# A nanobody against a Larkinella DUF4249 family protein

Our target was a DUF4249 family protein from Larkinella: MKLKKYFILVFISLLGGCADRSFWVDDVSEKQTFIVKKSSPIPMIDPLVKVYVKGYLDGKALVYIPNGPGIIDDFYTIKLNKGYIKKGLSRAFTYQQFSIVYQPITAKSGHLEIDVDAP

Our starting nanobody, numbered sequentially like the target, was: QVQLVESGGGVVQTGDSLMLSCTVSGHTSDILVMGWFRQTPRKQREFVAAIIVIIGKTIYGNSVKGRFTVSRDNAKNMVYLRMNSLKPEDTAVYFCAVLRRFYTNVNRPSNYDYWGQGTQVTVSS

Here is the predicted structure of the unmutated complex.
Amino acid sequence: MKLKKYFILVFISLLGGCADRSFWVDDVSEKQTFIVKKSSPIPMIDPLVKVYVKGYLDGKALVYIPNGPGIIDDFYTIKLNKGYIKKGLSRAFTYQQFSIVYQPITAKSGHLEIDVDAP
Amino acid sequence: QVQLVESGGGVVQTGDSLMLSCTVSGHTSDILVMGWFRQTPRKQREFVAAIIVIIGKTIYGNSVKGRFTVSRDNAKNMVYLRMNSLKPEDTAVYFCAVLRRFYTNVNRPSNYDYWGQGTQVTVSS
């Protein structure tokens, strides 16, 4: 029996520029909600919210910003497929406090990091 | 220095409704989320429901969605859990809790800073 040494490459994500708020999806098989806020206390200065998702999933999932009661709006949704993930979205969004939702569809295992830039 | 007191627990029949209340006092100005959790003797605390204070958004655990409603009285710093169509599986000690930190998972009890003592709900078959 040959034992091979495994070098686990810890993929160190380079945070792009001003993304100073990140969190992990610690169980990709369950829906999770994260509370976030804009950096600026003055509304409407920069309406763009940027969300980046990276990692790996064994199935499908969504990452979205809710924009209204009970509605998942495609405009504010990142669709995630099986495999390695490096996806983002940049959309005008003026609420000072909001949530980001991870919603699995078929994903059961994996690891994801979500980075938010909300000036 | 936040104190939470639950009330409204009791013994009910399958199919009944019950409303729990939680009074929140002390330093309440930085509360972001008011949540409900439940626990049975041999299980970890399960997320039931939460309300995000500033935006009024409600969040439900899968096992209670469509049957339970969380709401808040802004003037009185009270949060409520209305439980409809109760089942024996809903039997547990119910806790209210407050979360004060951004960039945290609302569904995880370890992220909540202050907890009430709990109130027992028992649903007879």
């Amino acid at each position: 029996m040959k034992l091979k040494k495994y070098f686990i490459l810890v993929f160190i994500s380079l945070l792009g520029g001003c993304a100073d708020r990140s969190f992990w999806v610690d169980d990709v098989s369950e829906k999770q909600t994260f509370i976030v806020k804009k950096s600026s206390p003055i509304p409407m200065i920069d309406p763009l919210v940027k969300v980046y998702v990276k990692g790996y999933l064994d199935g499908k999932a969504l990452v979205y910003i809710p924009n209204g009661p009970g509605i998942i709006d495609d405009f504010y949704t990142i669709k995630l497929n099986k495999g390695y993930i490096k996806k983002g979205l940049s959309r005008a969004f003026t609420y000072q406090q909001f949530s980001i939702v991870y919603q699995p569809i078929t994903a059961k295992s994996g690891h994801l990091e979500i980075d938010v830039d909300a000036p | 220095q936040v104190q939470l007191v639950e009330s409204g627990g009791g013994v009910v029949q399958t199919g009944d409704s019950l409303m729990l209340s939680c009074t929140v006092s002390g330093h309440t100005s930085d509360i972001l989320v008011m949540g409900w959790f439940r626990q049975t003797p041999r299980k970890q605390r399960e997320f039931v429901a939460a309300i995000i204070v500033i935006i009024g958004k409600t969040i439900y655990g899968n096992s209670v969605k469509g049957r339970f409603t969380v709401s808040r009285d802004n003037a009185k710093n009270m949060v409520y859990l209305r439980m409809n169509s109760l089942k024996p599986e809903d039997t547990a000690v119910y806790f209210c809790a407050v979360l004060r930190r951004f960039y945290t998972n609302v569904n995880r009890p370890s992220n909540y800073d202050y907890w009430g003592q709990g109130t027992q709900v028992t649903v007879s078959s």

Every structure and every shift in binding here came from computation, not measurement.

## CDR2 and the end of CDR3

We began with I55→L + I59→L, in a binder that could not yet be placed reliably on the target. This variant was predicted to bind far more avidly, and it became the parent, the design on which further edits were made. L55 lay against target Q97, F98 and S99, and L59 against target T33. Leucine's different branching perhaps fitted better, though neither edit could claim the credit alone.

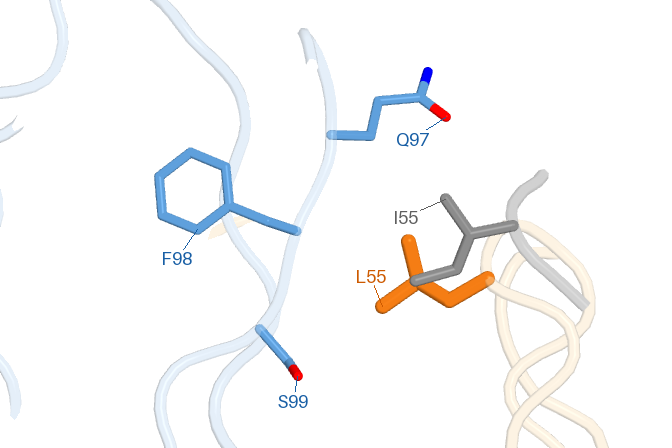
I55→L beside target Q97, F98 and S99, with the old side chain gray, the new one orange and the target blue. These views use one predicted model apiece and draw its polar contacts as dashes; the description keeps to bonds found in a majority of the models.

Next came K57→D + S110→E. K57 only grazed target P66 and G68, and S110 had no lasting partner. Predicted binding improved greatly, and both edits were carried forward. D57 hydrogen-bonded to the backbone of target G70, while E110 stayed unengaged. Binder L55 moved to target N67, and binder V33 and N62 picked up target I35 and S29, respectively, suggesting that the interface had resettled.

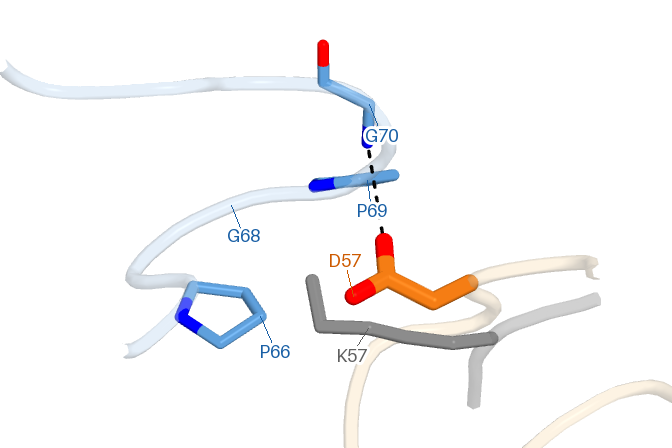
K57→D near target P66, G68, P69 and G70.

## CDR3 and its neighbors along the target strand

In I54→M + T104→E, the isoleucine had rested on target Q97, and the threonine had paired backbones with target I35. With these edits, modelled affinity slipped. M54 added target F98, but E104 lost the backbone hydrogen bond, which may have outweighed the extra packing.

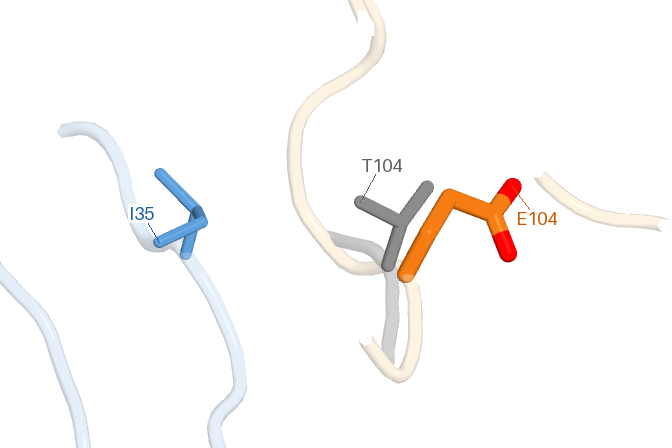
T104→E beside target I35.

Then came Y103→L + N107→L. Y103 touched target F23, V36 and K37 and bonded to the backbone at I35 and K37; N107 touched target Q32 and bonded to the backbone at K31 and T33. The pair was predicted to leave the binder holding far less tightly. No dependable complex emerged, so the cause was unclear, although leucine side chains cannot form hydrogen bonds.

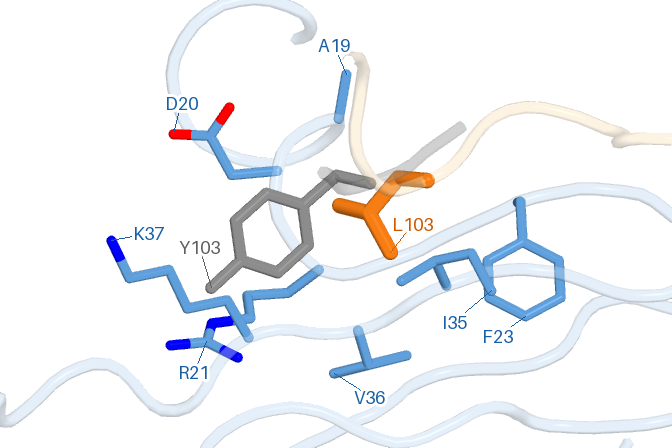
Y103→L among target F23, I35, V36 and K37.

I54→P + R108→I changed the residue resting on target Q97 and an arginine salt-bridged to target D26. Relative to the parent, this made a poorer predicted binder. P54 still reached Q97, but I108 found no stable partner. Losing the charge pair was a plausible cost, as was proline's constraint on the loop.

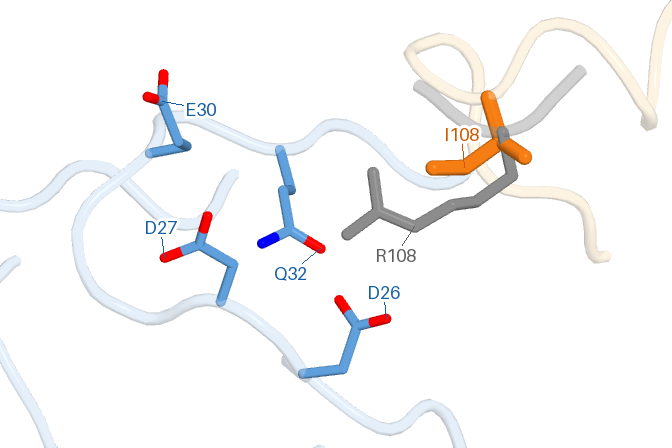
R108→I near target D26, D27, E30 and Q32.

V33→A + T104→V altered two neighbors of target I35, the first packing against it and the second bonding to its backbone. The variant was expected to bind about as well as the parent, which stayed. Both new residues merely brushed I35, while binder D57 and T58 gained polar links to target K31. Gains and losses may have cancelled.

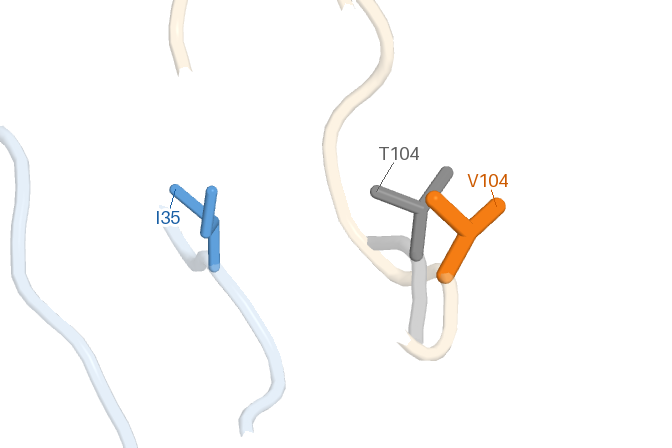
T104→V beside target I35.

V33→N + L55→K put polar side chains where valine had met target I35 and leucine had met target P66, N67 and Y95. Computed binding worsened. N33 hardly reached I35, and K55 hydrogen-bonded to Y95 but left P66 and N67. That bond apparently did not repay the lost packing.

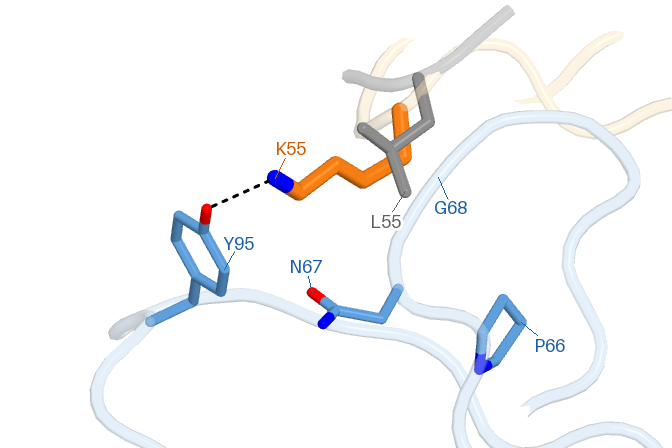
L55→K near target P66, N67, G68 and Y95.

What about T104→W + N105→Q? T104 paired with the backbone of target I35, while N105 hydrogen-bonded to target Q32 and leaned on F34. Predicted affinity fell steeply, and the binder had no convincing placement. Larger side chains may have crowded this close approach between backbones.

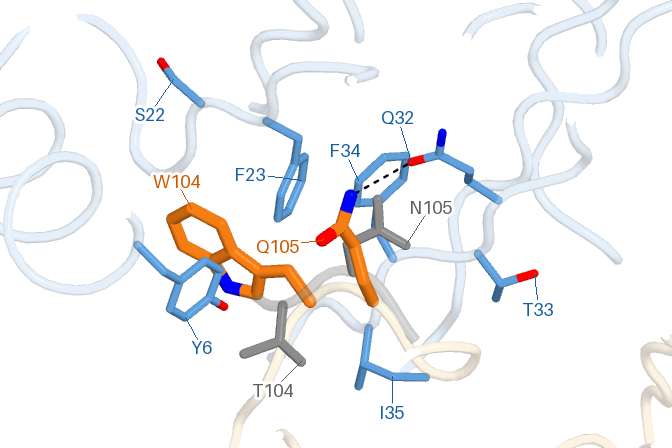
T104→W + N105→Q beside target F23 and Q32 through I35.

V33→A then came alone, trimming a side chain that touched target I35. It was predicted to leave the binder holding more tightly, and this became the parent. A33 scarcely met I35, but binder T58, L59 and N62 gained contacts with target K31, Q32 and E30, respectively. The smaller residue perhaps let that stretch settle closer. In hindsight, T104→V had probably masked the benefit.

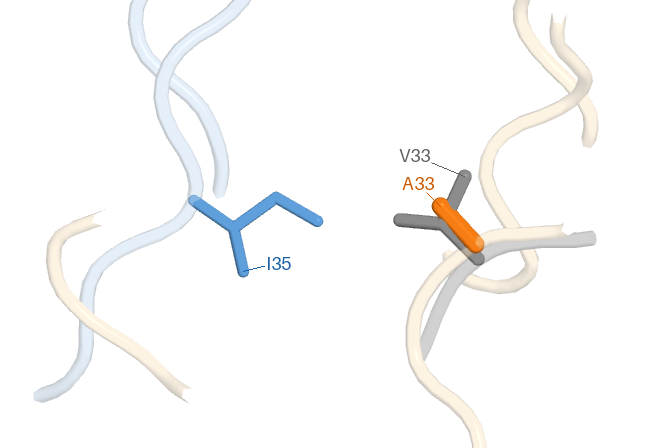
V33→A beside target I35.

## The CDR3 aromatics and the surrounding loops

Y103→I + N105→W replaced the tyrosine lying against target F23, V36 and K37, and the asparagine bonded to target Q32. Relative to the new parent, the model gave a far poorer binder. I103 kept the backbone pairing with target I35, and W105 spread over a broad patch, but the hydrogen bonds to K37 and Q32 vanished. Added bulk seemed a poor substitute for that polar fit.

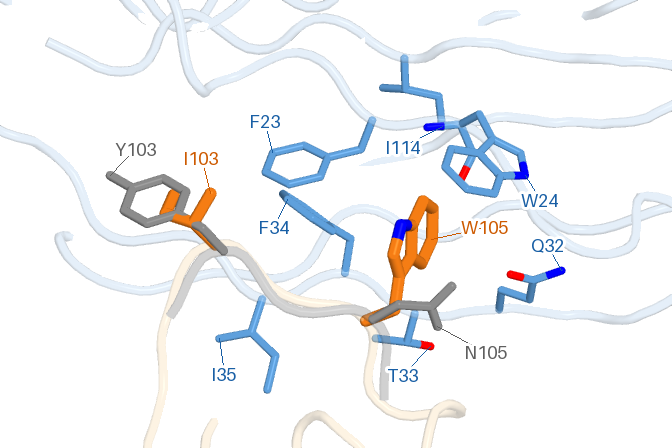
Y103→I + N105→W among target F23, W24, Q32 through I35, and I114.

F102→L + Y103→V removed neighboring rings: F102 covered target I35, V36, K37 and Q97, and Y103 covered target F23, V36 and K37. The variant was expected to bind far less avidly. L102 retained only K37, and V103 kept F23 and its backbone bond to I35. These smaller aliphatic residues presumably left too much of the strand uncovered.

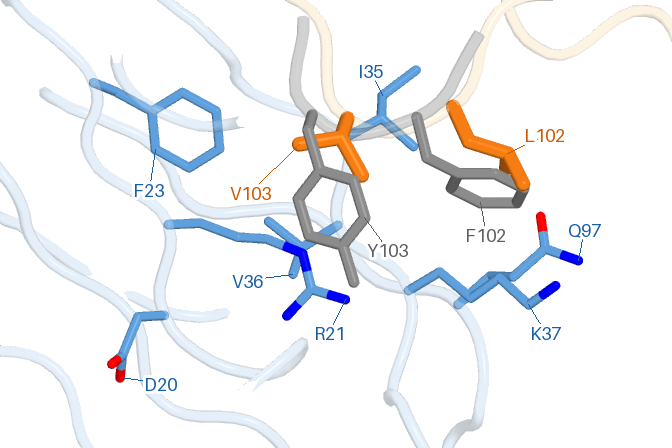
F102→L + Y103→V near target F23, I35, V36, K37 and Q97.

Over in CDR1, L32→E changed a leucine that sat against target I35. Predicted binding worsened. E32 still touched I35, so the likely trouble was chemistry: a carboxylate gives up favorable contact with water to lie against a hydrocarbon.

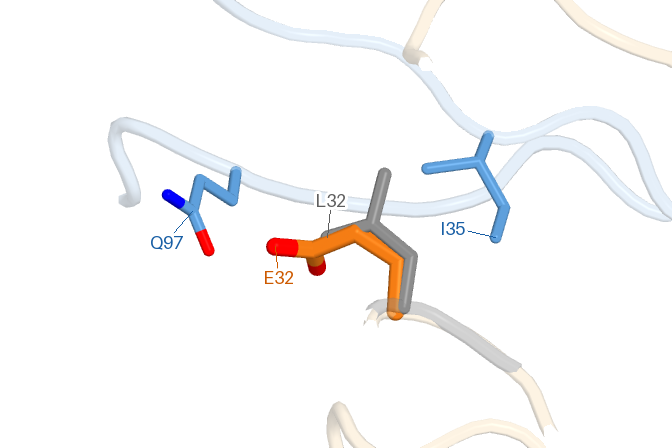
L32→E near target I35 and Q97.

In L59→F + Y103→N, the leucine had touched target K31 and Q32, and the tyrosine target F23, V36 and K37. Computed affinity dropped sharply. F59 reached target T33 and V101, N103 hydrogen-bonded to target R21, and binder T58 and N62 lost their backbone bonds to target K31 and E30. The new ring may have displaced that stretch, though this trial could not separate the edits.

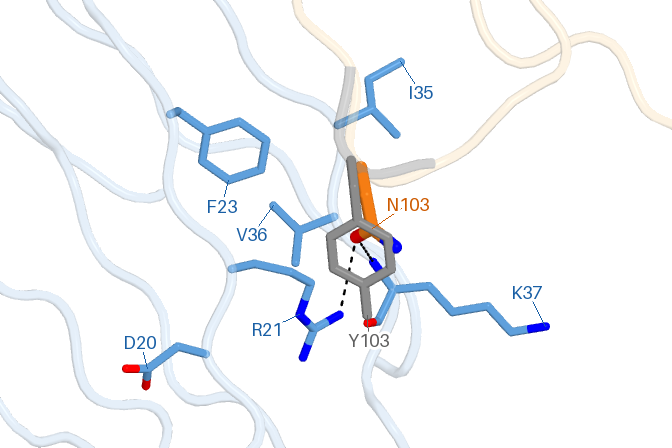
Y103→N among target R21, F23, V36 and K37.

T58→D + F102→D placed acids where threonine had made a backbone bond to target K31 and phenylalanine had covered target I35 through K37 and Q97. The pair was predicted to leave binding much looser. D58 kept its bond, but D102 held only K37, and binder L55 left the target's P66 loop. Putting charge on a largely hydrophobic patch was the likelier problem.

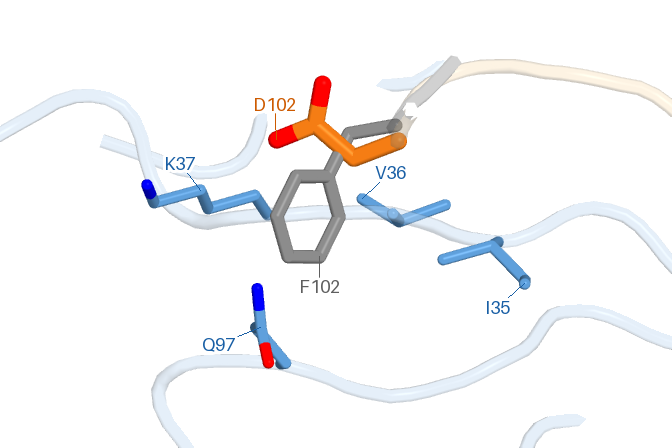
F102→D beside target I35, V36, K37 and Q97.

L55→V + F102→N changed that same phenylalanine and the leucine lying along target P66, N67 and G68. Against the parent, this made a far poorer predicted binder. V55 made only glancing contact; N102 bonded to the backbone of target K37 but missed I35 and Q97. Lost packing at either site could have been responsible.

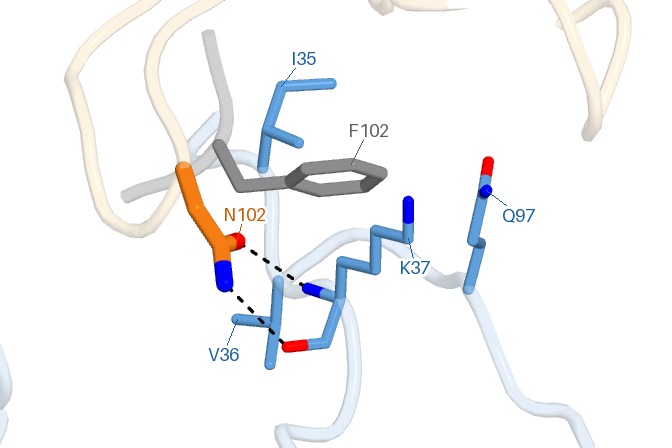
F102→N beside target I35, V36, K37 and Q97.

Y103→N then appeared by itself, removing the ring from target F23, V36 and K37. The variant was expected to bind about as well as the parent, which was retained. N103 leaned on target R21 and preserved the bonds to the target backbone at I35 and K37. So those bonds seemed to matter more than the ring, and the earlier loss probably came from L59→F, alone or in combination.

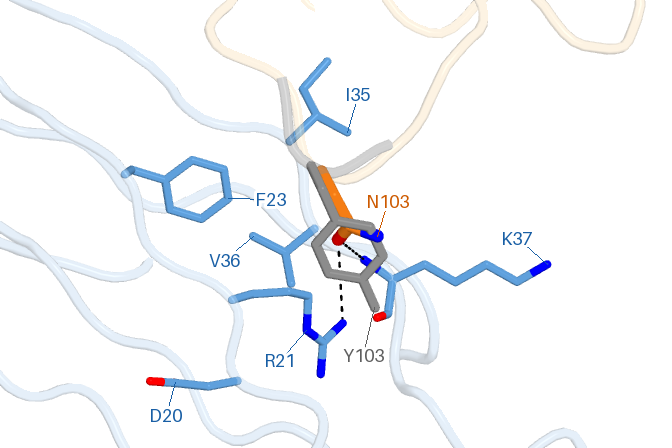
Y103→N near target R21, F23, I35 and K37.

## CDR1 and CDR2 around target I35 and K31

L32→G removed a side chain resting on target I35. Modelled binding worsened greatly. G32 hardly met I35, and binder L59 and N62 lost contacts with target Q32, S29 and E30. The leucine may have braced the wider interface, or glycine may have loosened the loop.

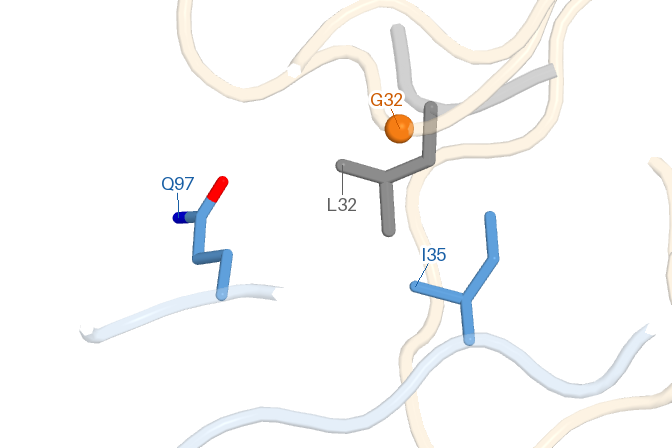
L32→G near target I35 and Q97.

D57→Y replaced an aspartate that, in this parent, formed a salt bridge with target K31. Predicted affinity fell a long way. Y57 hydrogen-bonded to target K31 and Y64 and touched T33 and V101, but the charge pair was gone. Binder T58 also lost its bond to K31, and binder L55 let go of target P66 and G68, suggesting that the ring disturbed its neighbors.

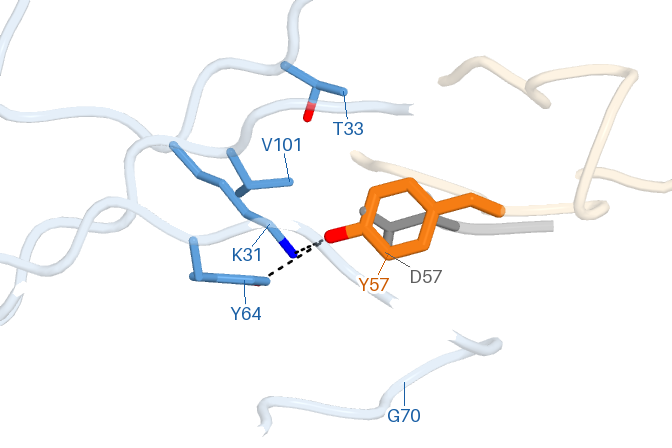
D57→Y among target K31, T33, Y64, G70 and V101.

## The whole interface

The best design carried V33→A + I55→L + K57→D + I59→L + S110→E. It had a confidently modelled interface and was predicted to bind far better than the start.

Its sequence was: QVQLVESGGGVVQTGDSLMLSCTVSGHTSDILAMGWFRQTPRKQREFVAAIIVILGDTLYGNSVKGRFTVSRDNAKNMVYLRMNSLKPEDTAVYFCAVLRRFYTNVNRPENYDYWGQGTQVTVSS

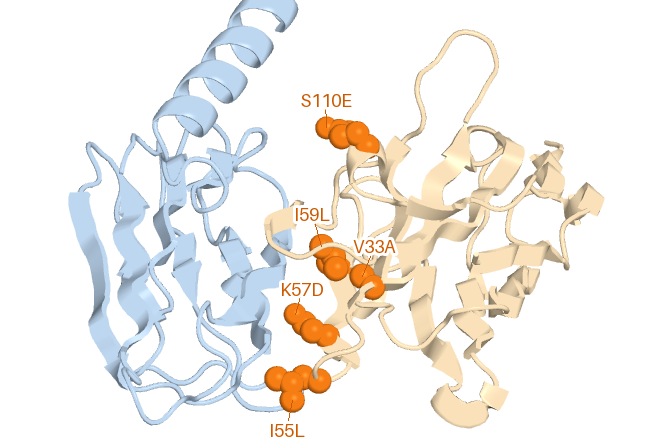
The final complex, with the target pale blue, the binder pale orange and the changed side chains as orange spheres.

So what did this target want? The predictions favored a CDR3 running along the target's Q32 to K37 strand, with binder Y103, T104 and V106 pairing backbone to backbone. They favored an aromatic F102, a compact polar T104 and N105, N107 bonding near target K31, and R108 facing target D26, although these preferences came from paired edits. Position 103 accepted tyrosine or asparagine when its bonds to the target backbone survived.

Elsewhere on the binder, the predictions favored a hydrophobic L32 against target I35, a small A33, aliphatic I54, L55 and L59, and an acidic D57 beside target K31. They disfavored acids on the hydrophobic contacts, glycine at 32, and bulky rings at 57, 59 or 105, where new contacts came with the loss of existing polar bonds.